User: An arginine on a target loop faces acidic side chains on my minibinder's second helix. The target is an adenylyltransferase/cytidyltransferase family protein from Alphaproteobacteria.

Target: MERIKIASVHGRFQPFHNGHLDYVLQAFNRADFVWVGLTQIFRPVMEQENAVNRDSVSANPLSFLDRRELVDAALVAAGIDRSRFRVTPFPIELPEKLCEFIPTNCVCFTTRVTEWNDEKVKRLHNHGFPTEILDTSEVDNIRVTSGTEIRRLIRSGGQDWQKFVPQAVAKMISTRLKERFRLS

Starting binder: QEIELTPEQLAVVRRLVDNRFLFASRDEIEDLAAPAMGLDSDDEEERERQRAAFWRAFREEVRRRQ

This is the structural model for those sequences.
Amino acid sequence: MERIKIASVHGRFQPFHNGHLDYVLQAFNRADFVWVGLTQIFRPVMEQENAVNRDSVSANPLSFLDRRELVDAALVAAGIDRSRFRVTPFPIELPEKLCEFIPTNCVCFTTRVTEWNDEKVKRLHNHGFPTEILDTSEVDNIRVTSGTEIRRLIRSGGQDWQKFVPQAVAKMISTRLKERFRLS
Amino acid sequence: QEIELTPEQLAVVRRLVDNRFLFASRDEIEDLAAPAMGLDSDDEEERERQRAAFWRAFREEVRRRQ
């Protein structure tokens, strides 16, 4: 497999979970340095001018700072040296601004999404970012679930959600961030 | 049986389709749709029916724009 000098990954990570970690670690298998981009910072999709933004809050309980701290803790716990990554905003909705956050020679990774992979790849390529799709494996169905399910389980008050996230993430959420997930 | 989405739910589908290239995964799209579609309810069978209806509507909207 060809080695990449600088790559990027991106995601919303609400919260960062085991499926996200698998995806991000595949980038570290391919690249010396990885920019870990956090999306939905400047123009969140569900926070349009309509007054129906309560759904957006329930789907996006964690701030940029919260998400950065969770990602950082998860990668360090997974054995990734801090010199190999930076967590950064990834304003994919304003692609002409991406070069202010990641270098233009950066290979951008994304996951497989059937209906519009080609469109996304073209957009990033047209702004100077070579783009590759990472094949995310279903490593373990019992240990991977959706962000929606994780947030639902956290709100229910039990501990069943902890198996779906890296241990470092579970610890930080349990000790410092549980109130972020309350709906009122 | 197949669920028909309300006009409000279809508006959410259209908004997510408008922005489909912003997302890294299907999980991310579902996460944003979940409150409007009931994908975060406690009823597993209902969640599966709503998920199927959502993705059907999403894919149809993508095709409509081609």
């Amino acid at each position: 497999m060809e080695r990449i000098k600088i790559a990027s990954v991106h995601g919303r990570f609400q919260p960062f979970h085991n499926g996200h970690l698998d995806y991000v670690l595949q980038a570290f298998n391919r690249a010396d340095f990885v920019w870990v981009g956090l999306t939905q910072i400047f123009r969140p999709v569900m926070e349009q001018e309509n007054a129906v933004n309560r759904d957006s809050v329930s789907a996006n309980p964690l701030s940029f700072l919260d998400r950065r701290e969770l990602v950082d803790a998860a990668l360090v716990a997974a054995g990734i040296d801090r010199s190999r990554f930076r967590v950064t905003p990834f304003p994919i909705e304003l692609p002409e601004k991406l070069c202010e956050f990641i270098p233009t020679n950066c290979v951008c990774f994304t996951t497989r999404v059937t209906e519009w992979n080609d469109e996304k790849v073209k957009r990033l390529h047209n702004h100077g970012f070579p783009t590759e799709i990472l094949d995310t494996s279903e490593v373990d169905n019992i240990r991977v679930t959706s962000g929606t399910e994780i947030r639902r389980l956290i709100r229910s008050g039990g501990q069943d959600w902890q198996k779906f996230v890296p241990q470092a993430v579970a610890k930080m959420i349990s000790t410092r961030l549980k109130e972020r997930f309350r709906l009122s | 049986q197949e669920i028909e989405l309300t006009p409000e739910q279809l508006a959410v589908v259209r908004r997510l389709v408008d922005n489909r290239f912003l997302f890294a995964s299907r999980d991310e799209i579902e996460d944003l749709a979940a409150p409007a579609m009931g994908l975060d309810s406690d009823d597993e069978e209902e969640r599966e029916r709503q998920r199927a209806a959502f993705w059907r509507a999403f894919r149809e909207e993508v095709r409509r724009r081609q």

How are mutations judged?

Expert: Each is compared with the current lead, the best design so far. Both the structures and the changes in binding are computed, not measured.

User: Does Arg20Tyr with Glu28Gln do anything to binding at all?

Expert: Yes, it weakens predicted binding. The binder's Arg20, on helix 1, lies against the target's Trp116 and forms a salt bridge with its Glu119. Binder Glu28, on helix 2, pairs with that loop arginine, Arg12. Losing these charge pairs may be the cost, but the variant has no reliable pose, and neither mutation can be blamed alone.

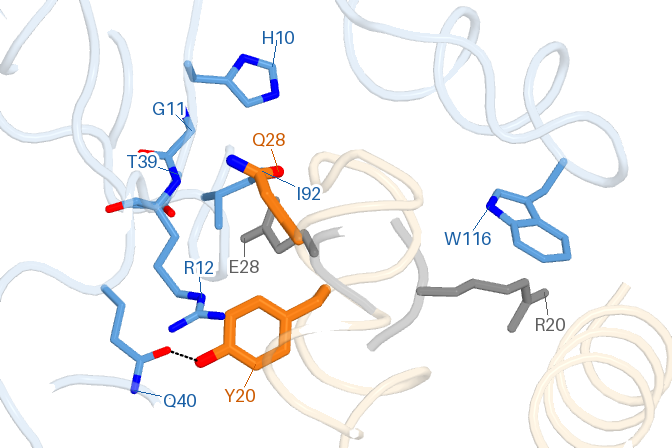
Arg20Tyr and Glu28Gln near target Arg12 and Trp116, with old side chains gray, new ones orange and target residues blue. Throughout, dashed lines are the polar contacts of just the one model drawn; only those that persist from model to model count as bonds in the text.

User: Does Glu28Asp make this a weaker binder?

Expert: Not weaker, just about equivalent in the prediction, so the start remains the current lead. Aspartate keeps the negative charge on a shorter side chain and might still attract target Arg12, though its placement is uncertain.

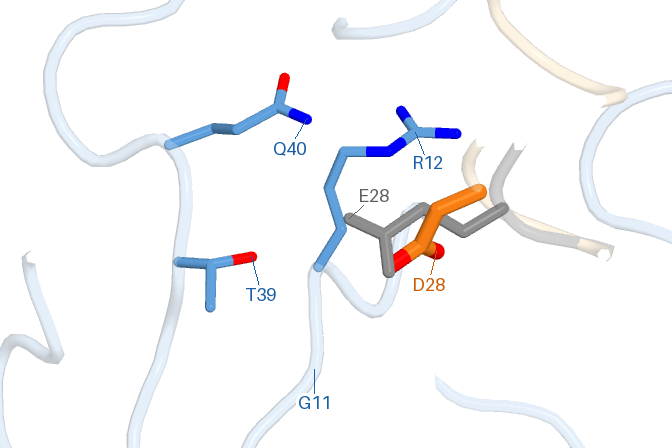
Glu28Asp beside target Arg12, Thr39 and Gln40.

User: Do Phe21Asp and Leu22Asp strengthen or weaken the complex?

Expert: They weaken the modelled complex. At the end of binder helix 1, Phe21 rests against target Lys120 and Arg123, and Leu22 against target Ile92 and Glu93. Lysine and arginine have long hydrocarbon stems that a ring can cover, so an acid is not automatically their best partner. Lost packing is plausible, but there is no dependable structure to confirm it.

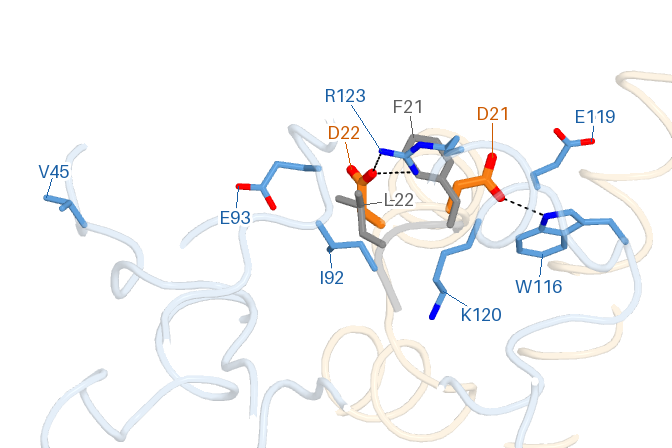
Phe21Asp and Leu22Asp among target Ile92, Glu93, Lys120 and Arg123.

User: What is the net effect of Leu16Tyr with Arg26Tyr?

Expert: A net loss in predicted binding. Leu16, on binder helix 1, touches target Met46, while Arg26, on helix 2, makes a salt bridge with target Glu115. The tyrosines add bulk at the first site and remove charge at the second. Either could hurt, and where they settle is unresolved.

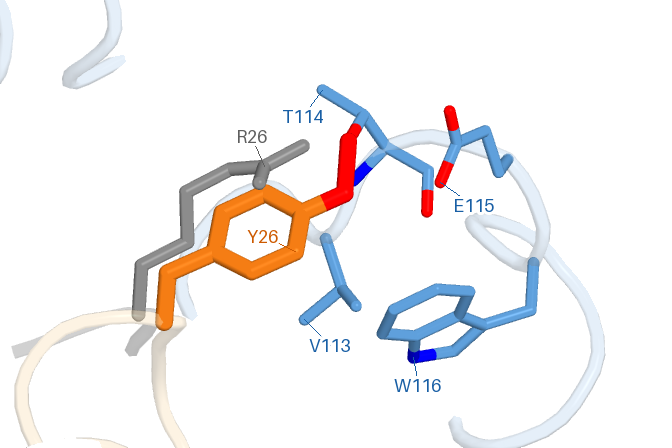
Arg26Tyr near target Val113, Glu115 and Trp116.

User: Do Ala24Trp, Asp31Asn and Leu32Glu together change anything?

Expert: Yes, they are predicted to weaken binding. Ala24, in the binder loop after helix 1, sits against target His10. On helix 2, Asp31 forms salt bridges with target Arg12 and Arg151, and Leu32 contacts target Arg12 and Met46. Crowding, lost charge and lost hydrophobic contact are all candidates, with no trustworthy pose to separate them.

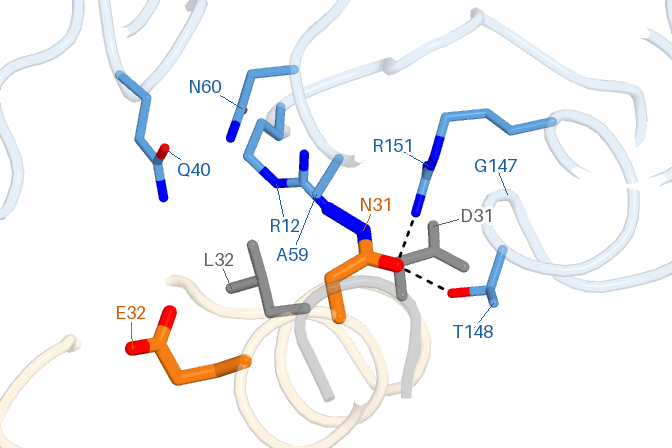
Asp31Asn and Leu32Glu near target Arg12, Thr148 and Arg151.

User: Might Arg20Leu by itself make a weaker binder?

Expert: Yes, a weaker one by prediction. Leucine could in principle still lean on target Trp116, but it cannot pair with target Glu119 or make side-chain hydrogen bonds. That suggests the position benefits from a polar tip, although the variant cannot be placed with confidence.

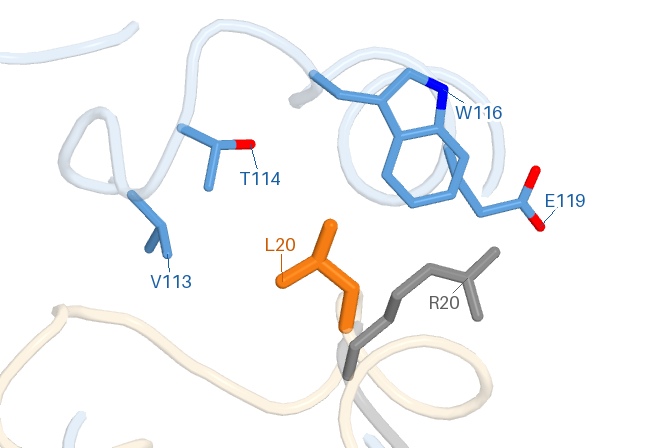
Arg20Leu beside target Trp116 and Glu119.

User: Do Ala24Ser, Ser25Phe and Ala36Val strengthen or weaken the complex?

Expert: They strengthen the modelled complex, and this becomes the current lead. In the binder loop, Ser24 keeps alanine's backbone hydrogen bond to target Thr111 and adds hydrogen bonds to the target's Lys120 and His10 backbone. Ser25 only grazes the target, whereas Phe25 nestles against its Phe13, His20, Tyr23 and Val139, a largely aromatic patch that suits a ring. Position 36, on helix 2, stays peripheral.

The loop probably supplies the gain, though no mutation is isolated. The binder also shifts, losing some helix 1 packing and the salt bridge from its Arg20 to target Glu119.

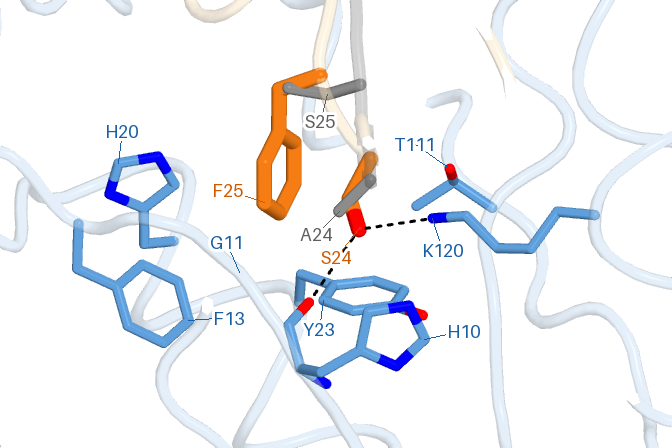
Ala24Ser and Ser25Phe among target His10, Phe13, His20, Tyr23 and Lys120.

User: What is the net effect of adding Glu28Lys and Asp31Val to that design?

Expert: A large net loss in computed binding. Both binder acids contact target Arg12, and Asp31 also pairs with target Arg151 and hydrogen-bonds to Thr148. No reliable pose emerges, but removing the acids and putting a positive charge beside arginine probably turns attraction into repulsion.

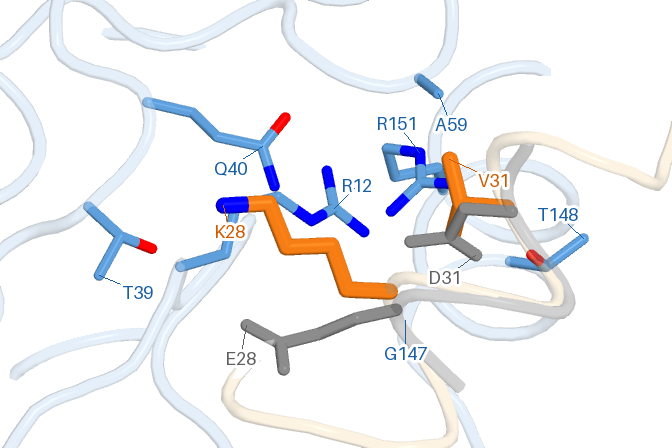
Glu28Lys and Asp31Val laid onto the earlier design's pose, near target Arg12, Thr148 and Arg151.

User: Does Ile29Val do anything to binding?

Expert: Not really, it is predicted to be neutral, and the current lead keeps isoleucine. Ile29, on binder helix 2, touches target Trp116, while the shorter valine makes no lasting contact. With only small rearrangements elsewhere, that contact seems dispensable.

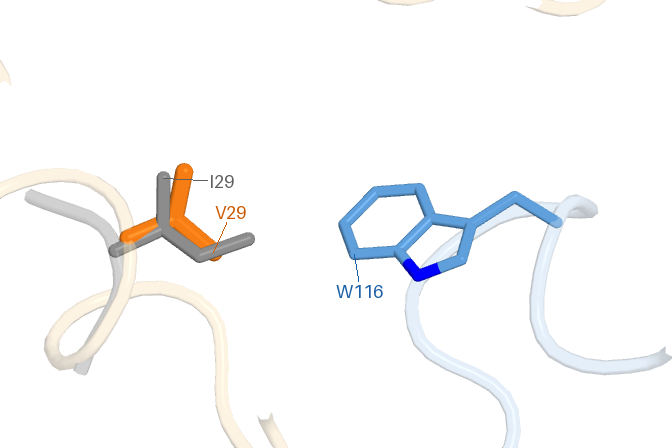
Ile29Val beside target Trp116.

User: Can you tell me whether Asp31Thr gives a weaker binder?

Expert: Yes, the prediction is a weaker binder. Threonine still hydrogen-bonds to target Arg12, Thr148 and Arg151, but it cannot form aspartate's salt bridges. Since this trial changes only one residue, it suggests that the charge matters beyond hydrogen bonding alone.

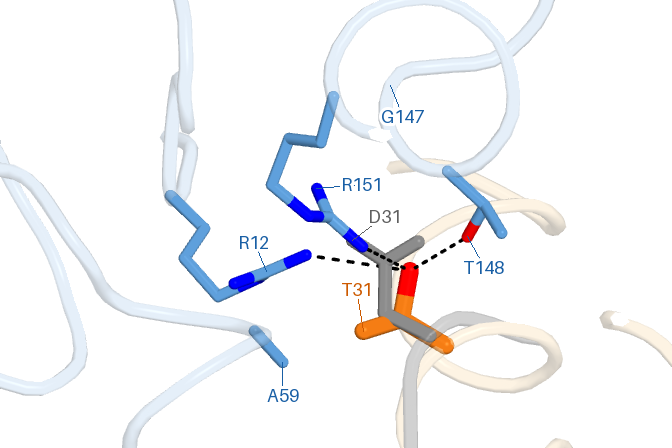
Asp31Thr among target Arg12, Ala59, Thr148 and Arg151.

User: Does Arg26Leu with Asp31Leu strengthen or weaken the complex?

Expert: It greatly weakens the predicted complex. In the current lead, Arg26 lies against target Val113, and Asp31 engages the target arginines. Leucine at 31 offers neither charge nor side-chain hydrogen bonds, which fits the threonine result. Arg26Leu may contribute too, and the variant's pose is uncertain.

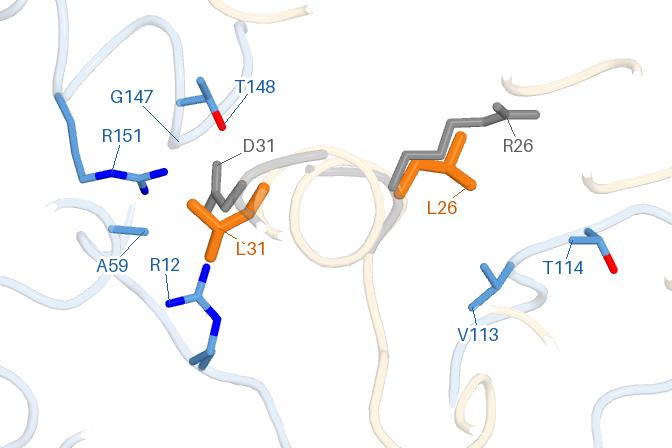
Arg26Leu and Asp31Leu near target Arg12, Val113 and Arg151.

User: What is the net effect of Arg20Gln?

Expert: A net gain in predicted binding, making this the current lead. Binder Arg20, already without its salt bridge, only rests on target Trp116. Glutamine instead hydrogen-bonds to target Thr114 and touches Asn117. Binder Ile29 and Trp55 also gain contact with target Val113, while Asp31 loses some with target Thr148. A neutral amide can make hydrogen bonds that leucine cannot, which may explain their different results, though they are tried in different designs.

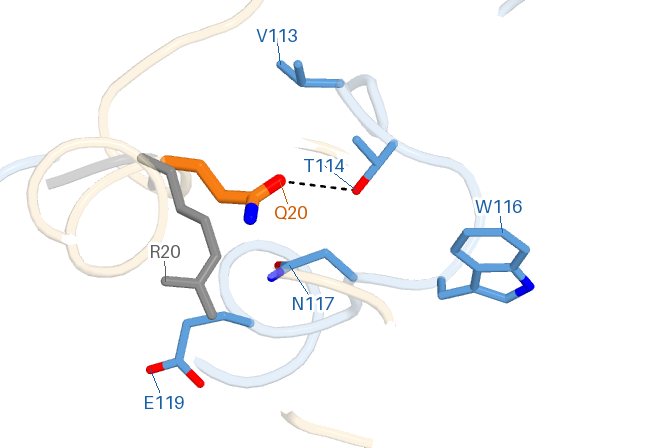
Arg20Gln near target Thr114, Trp116 and Asn117.

User: Does Leu22Ala with Phe25Tyr affect binding at all?

Expert: Yes, it sharply weakens computed binding. Alanine trims the binder side chain that touches target Glu93, and tyrosine adds a hydroxyl to the ring lying against target Phe13, His20, Tyr23 and Val139. Burying a hydroxyl without a partner can be costly, but with paired mutations and no dependable pose, that remains a guess.

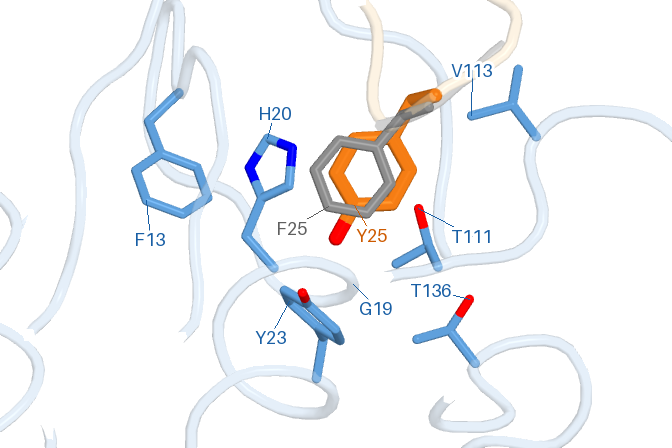
Phe25Tyr among target Phe13, His20 and Tyr23.

User: Would Leu22Asn with Asp27Val make a weaker binder?

Expert: Not weaker; stronger, in fact, by prediction, and both join the current lead. As the binder shifts, position 22 leaves target Glu93, and asparagine hydrogen-bonds to target Gln40 and, through its backbone, to Thr39. Position 27, on helix 2, leaves target Ser146 and Gly147, and valine lies against Asp140, making a backbone hydrogen bond to it. An amide suits those polar partners, and removing an acid may ease the approach to Asp140, but the credit cannot be divided.

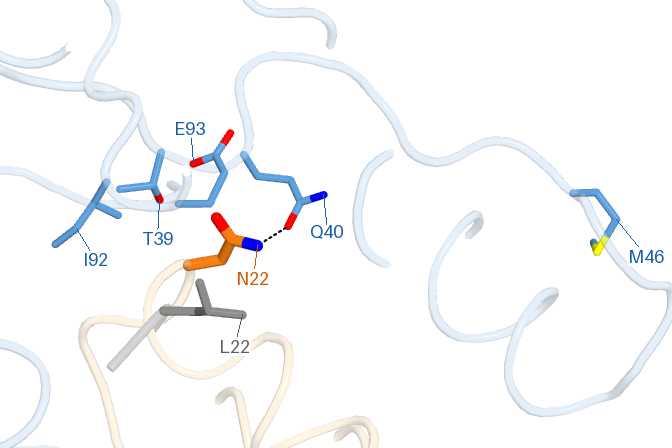
Leu22Asn near target Thr39, Gln40 and Glu93.

User: Do Phe21Ala and Val27Asp strengthen or weaken the complex?

Expert: They weaken the modelled complex severely. Alanine keeps contact with target Glu119 and Lys120 but loses the ring's reach to Ile92 and Arg123. Binder Asp27 leaves target Asp140 for His17 and Ser146, the pose moves, and binder Asn22 loses its hold on target Thr39 and Gln40. Lost packing and repulsion from Asp140 may both contribute.

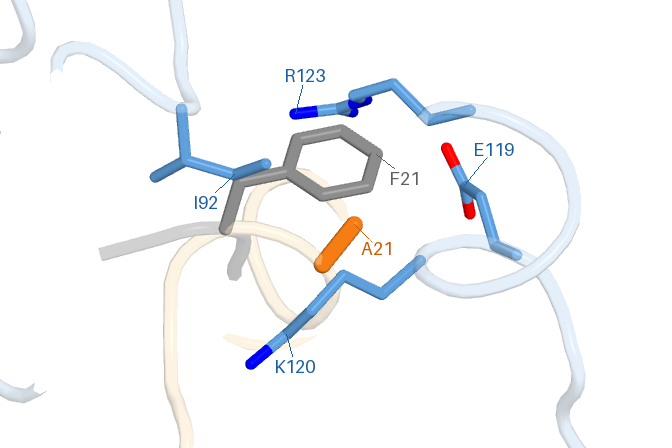
Phe21Ala among target Ile92, Glu119, Lys120 and Arg123.

User: Which design comes out best, and what does this target want?

Expert: The best carries Arg20Gln, Leu22Asn, Ala24Ser, Ser25Phe, Asp27Val and Ala36Val. It is predicted to bind far better than the start, with a confidently modelled interface.

Final binder: QEIELTPEQLAVVRRLVDNQFNFSFRVEIEDLAAPVMGLDSDDEEERERQRAAFWRAFREEVRRRQ

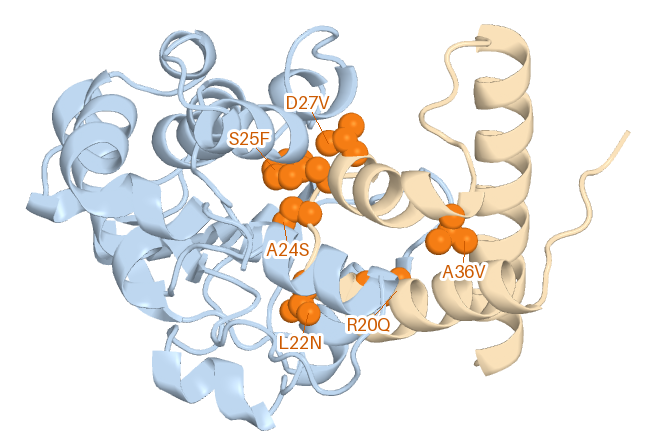
The whole final complex, target pale blue and binder pale orange, with side chains that differ from the start as orange spheres.

The predictions favor an interface centered on binder positions 20 to 31. They favor phenylalanine at 21, against target Ile92, Lys120 and Arg123, and at 25, against target His20, Tyr23 and Val139. Around those rings they favor neutral hydrogen-bonding side chains at 20, 22 and 24, with valine at 27 beside target Asp140. Of these positions, only 20 is tested alone.

They also favor acids at binder positions 28 and 31. Glu28 pairs with target Arg12, and aspartate appears tolerable there. Asp31 outperforms threonine in an earlier pose, although in the final one it hydrogen-bonds to target Ser146 and Thr148 instead of pairing with arginines.

The predictions argue against leucine at 20 and against removing the charge at 31. Less certainly, because the evidence comes from combined mutations, they disfavor lysine at 28, small side chains at 21, tryptophan at 24, tyrosine at 25 and a return to aspartate at 27.